Nanobody variants against a DUF2007 domain-containing protein

Our target was a DUF2007 domain-containing protein from unclassified Euryarchaeota: MTYYLLKPCRTATAFISTLKKARRFPLEEAAVTLKSSGFGITDLKVMLVVAGDPELTFYESGKILVKTDDEAAAKSAIDRVYGALGLSPPVEATAAA

We started from this nanobody, numbered sequentially rather than by an antibody scheme: QWQLVESGGGLVQAGGSLRLSCTASGFTVSFYINAWYRQTAGNEREWVAFIDPYDIIEYAKSVKGRFTISRDNAKNTVYLQMNSLKPEDTAVYYCATVETSPEYGPYKTYWGQGTPVTVSS

The structures and binding changes that follow were predicted by computation, not observed in experiments.

The first mutant carried p.Glu58Asp in CDR2, and its predicted affinity for the target was reduced. The binder's Glu58 had rested against target Tyr59 and hydrogen-bonded to both the backbone and side chain of target Ser61. Aspartate keeps the charge but is one carbon shorter, so it probably could not reach. No reliable pose emerged, and the starting design remained our best so far, the incumbent.

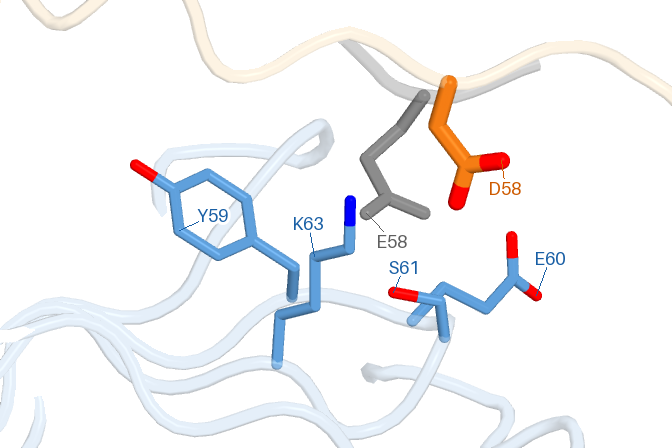
Here is p.Glu58Asp beside target Tyr59 and Ser61, with the old side chain gray, the new one orange and target residues blue. The close-ups each come from a single predicted structure, whose polar contacts are dashed; some don't hold up in repeat predictions, and the text doesn't count them.

Next, p.Tyr54Leu with p.Glu58Tyr appeared to impair modelled binding. In CDR2, Tyr54 had lain against target Cys9, Ala12, Ala14, Leu65 and Lys67. Leucine lacks that broad ring, and tyrosine at 58 would struggle to copy glutamate's hydrogen bonds. With the pose uncertain, either could have been responsible.

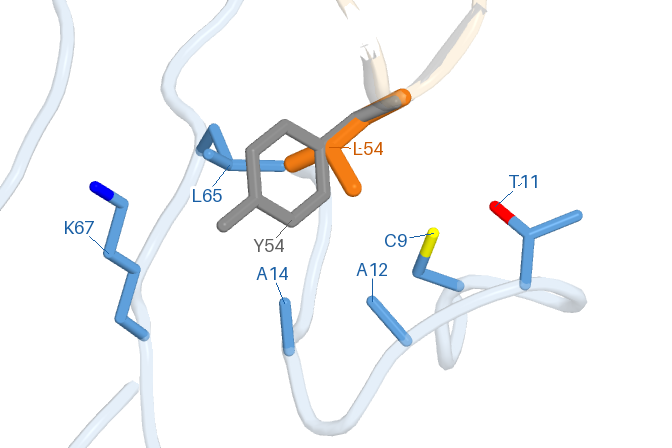
The p.Tyr54Leu mutation is laid onto the incumbent's pose near target Cys9, Ala12, Leu65 and Lys67.

After p.Tyr54Val, p.Ile56Glu and p.Tyr107Phe, computed binding was worse than the incumbent's. Ile56 in CDR2 had nestled among target Ile16, Tyr59 and Leu65, while Tyr107 in CDR3 met target Leu44. Putting a charge in a greasy patch while shrinking residue 54 seemed costly, though there was no dependable structure to check.

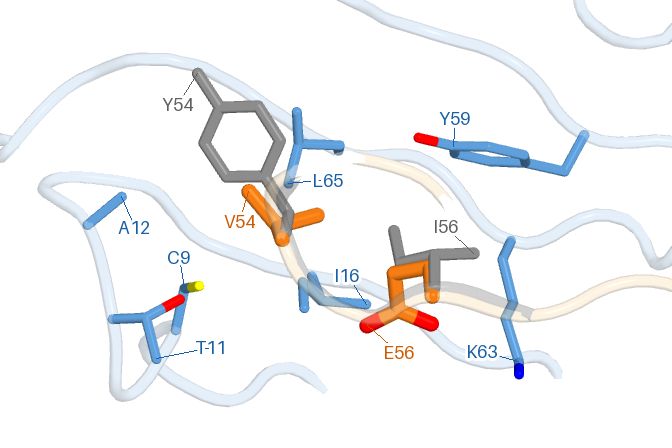
Both p.Tyr54Val and p.Ile56Glu are overlaid on the incumbent's pose beside target Cys9, Ile16, Tyr59 and Leu65.

For p.Asp55Gly with p.Glu58Asp, the affinity prediction pointed down. Asp55 in CDR2 had only grazed target Thr11, and the mutant could not be placed with confidence. Shortening residue 58 had already been unfavorable alone, so we could say little about the glycine.

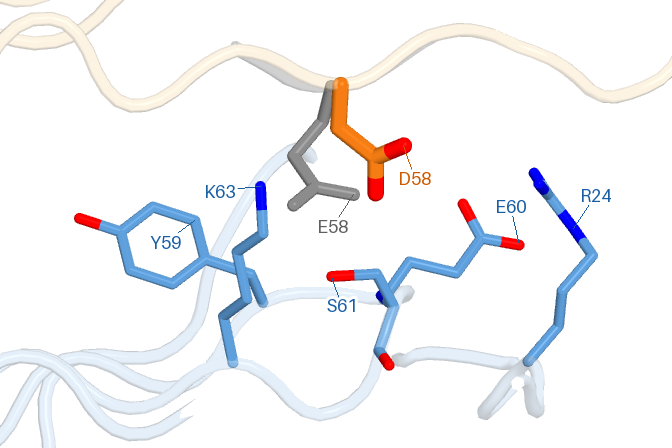
Here p.Glu58Asp is laid onto the incumbent's pose near target Arg24, Tyr59 and Ser61.

The thing to know about p.Asp55Tyr with p.Ile56Leu was that it weakened the predicted interaction. Leucine is hydrophobic like isoleucine but branches differently, and may have fitted less well against target Ile16, Tyr59 and Leu65. The bulky new ring near target Thr11 was another suspect, and the pose was too uncertain to decide.

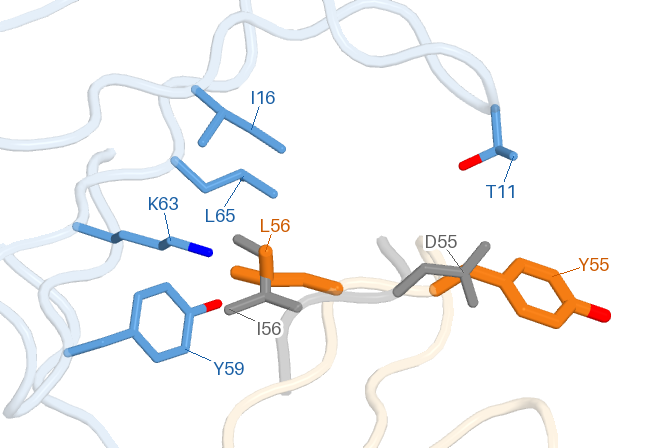
We see p.Ile56Leu and p.Asp55Tyr with target Thr11, Ile16, Tyr59 and Leu65.

Together, p.Asp52Asn, p.Pro53Asn and p.Tyr107Phe were expected to make the binder less potent than the incumbent. In CDR2, Asp52 had hydrogen-bonded to target Tyr59, and Pro53 had brushed target Thr11. The mutant gave up a charge, a backbone constraint and the hydroxyl of the ring beside target Leu44 all at once, and found no convincing pose.

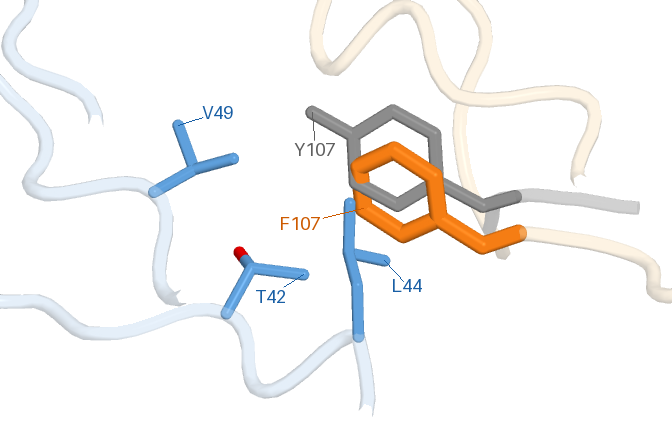
The p.Tyr107Phe mutation appears with target Thr42, Leu44 and Val49.

Predicted affinity after p.Asp52Leu and p.Tyr54Trp was reduced. Leucine's side chain cannot hydrogen-bond to target Tyr59, and tryptophan may have been too large for the surface around target Cys9 and Ala12. The new contacts could not be established.

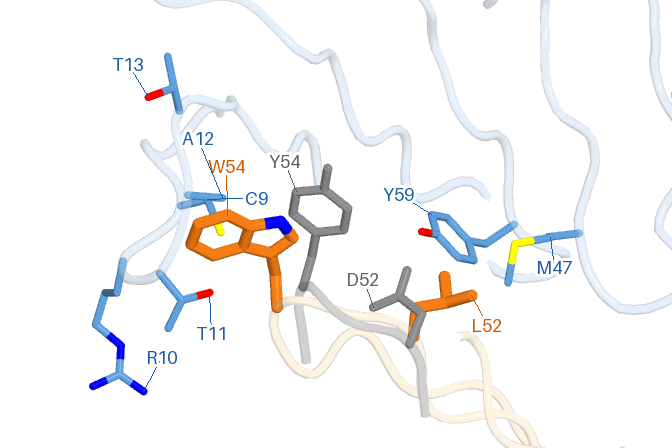
Both p.Tyr54Trp and p.Asp52Leu are placed on the incumbent's pose near target Cys9, Ala12, Met47 and Tyr59.

In CDR3, p.Thr100Tyr appeared to improve modelled binding. Threonine had made no lasting contact, whereas tyrosine reached target Thr42, Leu44 and Val49. Its large ring presumably covered nonpolar surface that the short side chain had left open. This mutant became the incumbent.

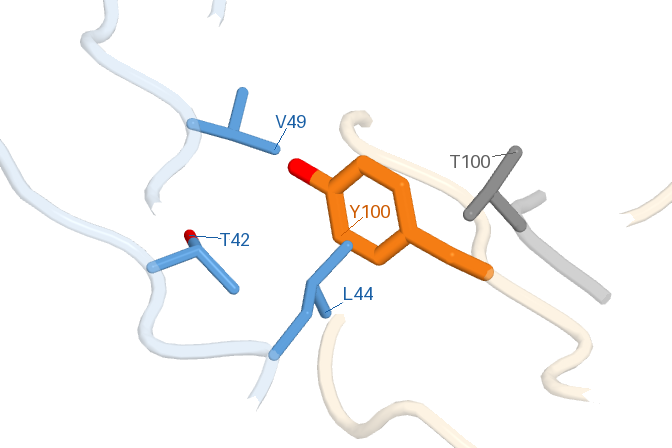
Here is p.Thr100Tyr beside target Thr42, Leu44 and Val49.

With p.Glu58Ser and p.Tyr100Val, computed binding was far worse than the incumbent's. Both side chains became shorter, plausibly pulling away from target Ser61 at one site and from target Thr42, Leu44 and Val49 at the other. No trustworthy pose remained.

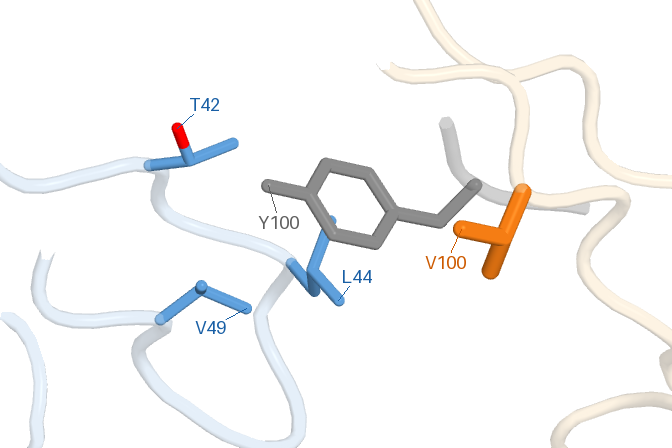
The p.Tyr100Val mutation is overlaid on the incumbent's pose with target Thr42, Leu44 and Val49.

For p.Asp52Glu alone, the affinity prediction went sharply down. The charge was unchanged, so the extra carbon may have been awkward where aspartate had bonded to target Tyr59. Without a settled pose, that remained an inference.

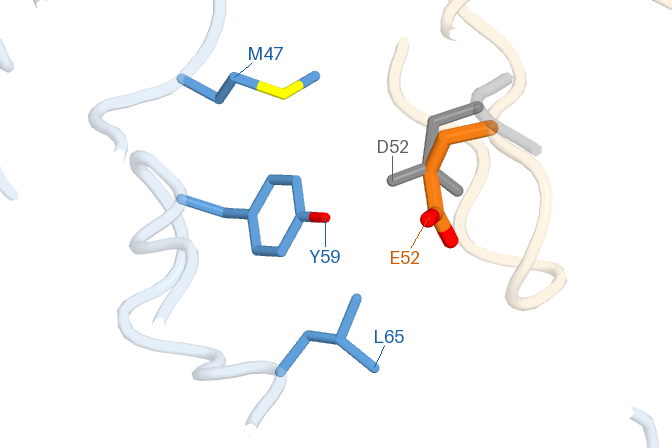
We see p.Asp52Glu near target Met47, Tyr59 and Leu65.

What mattered about p.Pro53Thr with p.Tyr100Thr was that it greatly weakened the predicted interaction. Restoring threonine at 100 removed the ring that had covered target Thr42, Leu44 and Val49. That probably explained part of the loss, but the pose was unresolved and replacing the proline could also have contributed.

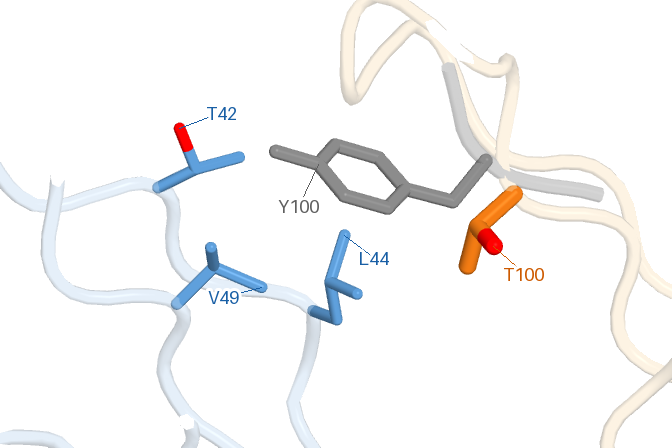
Here is p.Tyr100Thr with target Thr42, Leu44 and Val49.

Combining p.Asp52Glu with p.Pro53Ser was expected to leave the binder less potent than the incumbent. This time Glu52 kept the hydrogen bond to target Tyr59 and pressed against that residue and target Met47, while Ser53, like proline, skimmed target Thr11. However, the binder's Tyr54 lost a hydrogen bond to target Lys67. Perhaps a more flexible loop accommodated glutamate at its neighbor's expense.

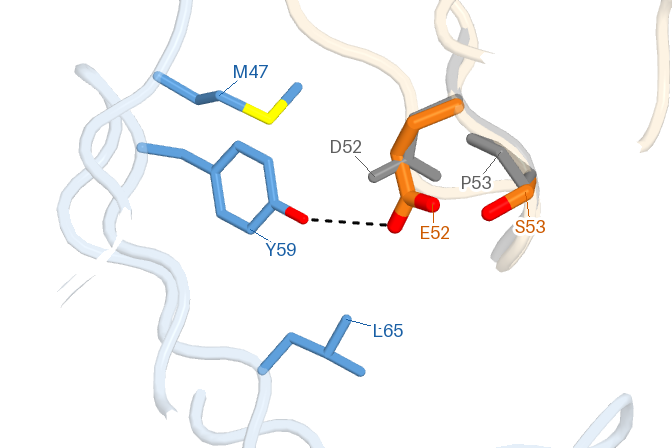
Both p.Asp52Glu and p.Pro53Ser appear with target Met47, Tyr59 and Leu65.

Predicted affinity after p.Pro53Gln and p.Pro106Ser was greatly improved. The contacts did not explain it: residue 53 still only grazed target Thr11, and residue 106 in CDR3 had no steady contact before or after. Replacing the prolines may have let the loops settle differently, but neither mutation could take the credit alone. Both were carried into the new incumbent.

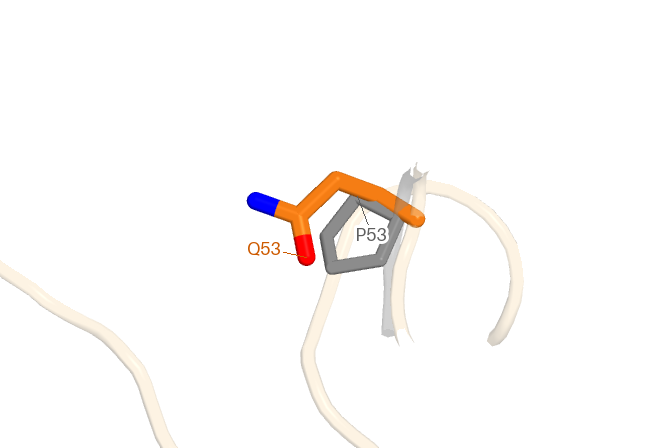
The p.Pro53Gln mutation is shown with no target residue close enough to draw.

Then p.Gln53Ser appeared to impair modelled binding. The faint contact with target Thr11 disappeared. Such a marginal touch was a thin explanation, so glutamine's advantage over serine may also have involved the shape of the loop.

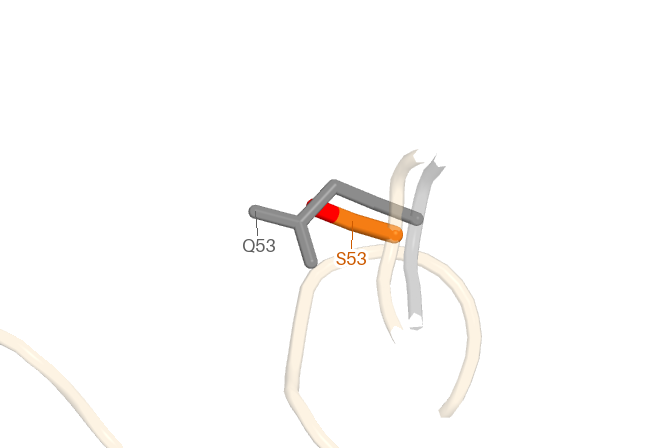
Here is p.Gln53Ser, with no target residue near enough to include.

After p.Asp52Ile, computed binding was far worse than the incumbent's. A branched hydrocarbon replaced the hydrogen-bond partner of target Tyr59, and no reliable pose was found. Coming from a single mutation, this suggested that the site preferred something small and polar.

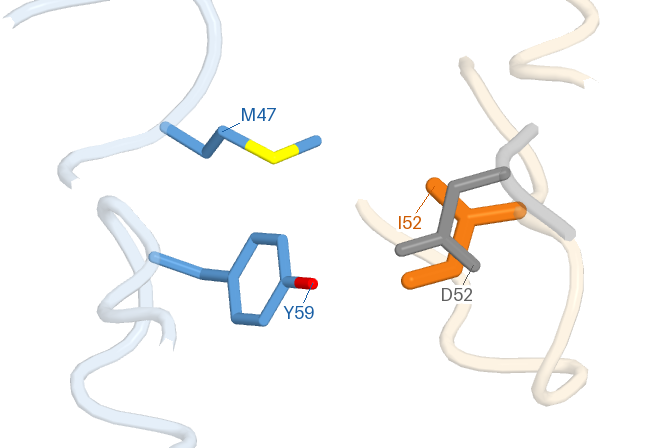
We see p.Asp52Ile beside target Met47 and Tyr59.

For p.Phe50Leu with p.Asp52Tyr, the affinity prediction fell steeply. Phe50 in CDR2 had touched target Val46, Met47 and Tyr59, and leucine no longer reached Met47. Tyr52 gave up the bond to target Tyr59, instead leaning on target Leu65 and hydrogen-bonding to target Lys67. Elsewhere, binder Tyr37 met target Val46, binder Tyr54 met target Ala14, and binder Asp55 bonded to the backbone of target Arg10. These gains apparently did not make up for what was lost.

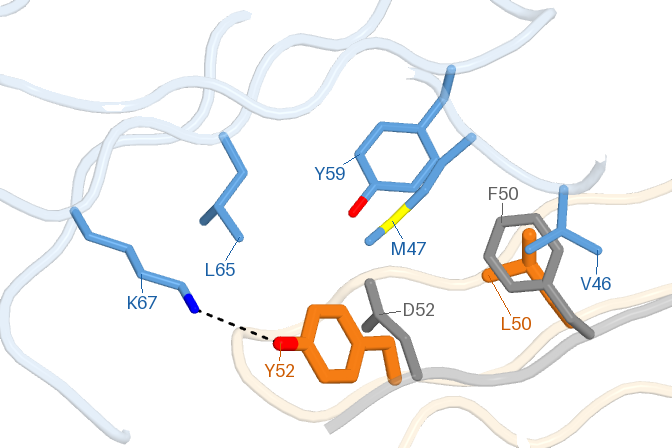
Both p.Phe50Leu and p.Asp52Tyr appear among target Val46, Met47, Tyr59, Leu65 and Lys67.

The thing to know about p.Phe50Val, p.Glu58Thr and p.Tyr100His was that together they greatly weakened the predicted interaction. Each shrank a contacting side chain, respectively those facing target Met47, Ser61 and Leu44. The mutant had no clear placement, and we could not apportion the loss.

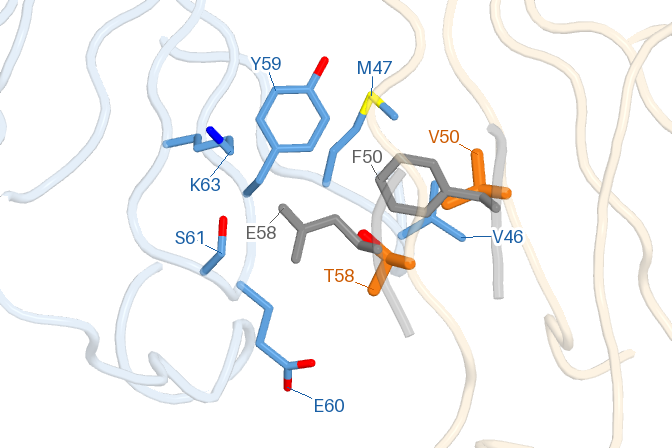
Here are p.Phe50Val and p.Glu58Thr with target Val46, Met47, Tyr59 and Ser61.

The combination of p.Ile56Tyr, p.Tyr100Phe and p.Gly105Tyr was expected to render the binder far less potent than the incumbent. A ring at 56 may have crowded target Ile16, Tyr59 and Leu65, and another replaced a CDR3 glycine that had just brushed target Thr42. With three changes and an uncertain pose, the value of the Tyr100 hydroxyl stayed unknown.

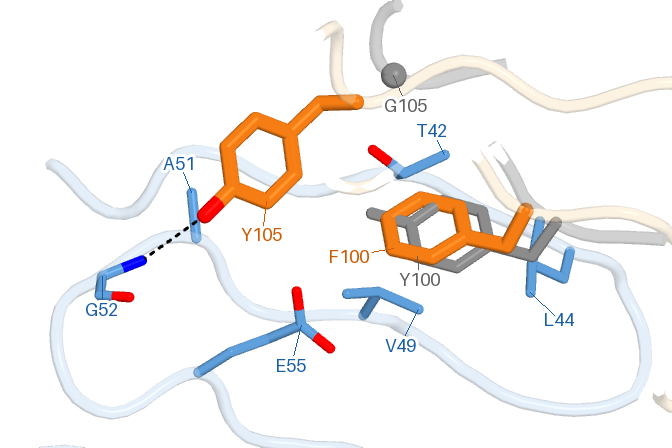
We see p.Tyr100Phe and p.Gly105Tyr near target Thr42, Leu44, Val49 and Glu55.

Predicted affinity after p.Ile33Val, p.Val98Ile and p.Tyr104Arg was improved. In CDR1, valine kept isoleucine's contact with target Met47. In CDR3, Ile98 gained a light touch on target Val46, while residue 104 made no steady contact either way. These small differences did not single out a cause, and all three mutations were kept.

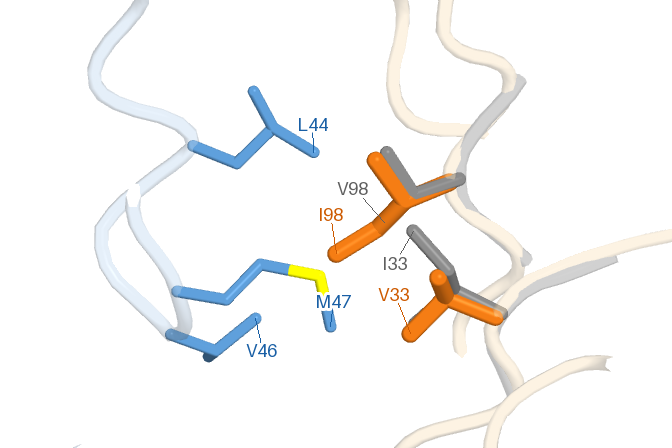
Both p.Ile33Val and p.Val98Ile appear beside target Leu44, Val46 and Met47.

That mutant was the best overall, and was predicted to bind far better than the starting design, with a confidently modelled interface. It carried p.Ile33Val, p.Pro53Gln, p.Val98Ile, p.Thr100Tyr, p.Tyr104Arg and p.Pro106Ser.

Its sequence was: QWQLVESGGGLVQAGGSLRLSCTASGFTVSFYVNAWYRQTAGNEREWVAFIDQYDIIEYAKSVKGRFTISRDNAKNTVYLQMNSLKPEDTAVYYCATIEYSPERGSYKTYWGQGTPVTVSS

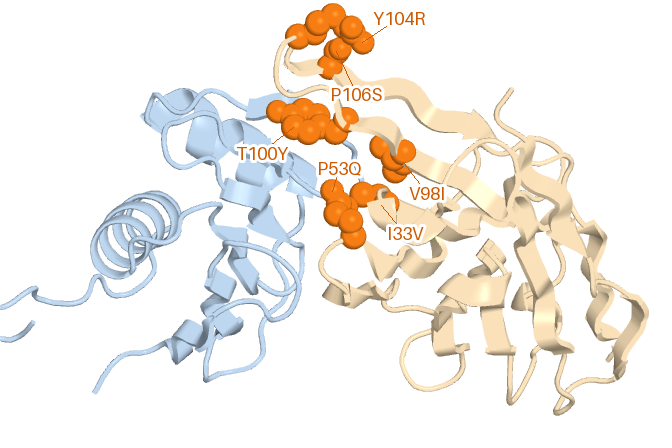
The whole final complex shows the target in pale blue and the binder in pale orange, with side chains that differ from the start as orange spheres.

So what did this target want from a binder? The predictions favored a CDR2 fitted around target Tyr59, with aromatic Phe50 and hydrophobic Ile56 packing against it, short Asp52 hydrogen-bonding to it, and the longer Glu58 reaching on to target Ser61. Beside them, binder Tyr54 covered target Cys9, Ala12 and Leu65 and bonded to target Lys67. The evidence was clearest for positions 52 and 58, since 50, 54 and 56 were only changed alongside other residues.

The predictions also favored covering the target's largely nonpolar stretch from Thr42 to Val49. Tyrosine at binder position 100 was the one gain isolated there, and it worked alongside Tyr107, Val33 and framework Trp47, which met target Leu44, Met47 and Val46 respectively. Binder Gln53 and Ser106 were preferred as a pair over the two prolines. The changes to avoid, by these predictions, were shortening Glu58, lengthening Asp52 or making it hydrophobic, and, less certainly, removing the rings at 50, 54 and 100 or putting charge or bulk at 56.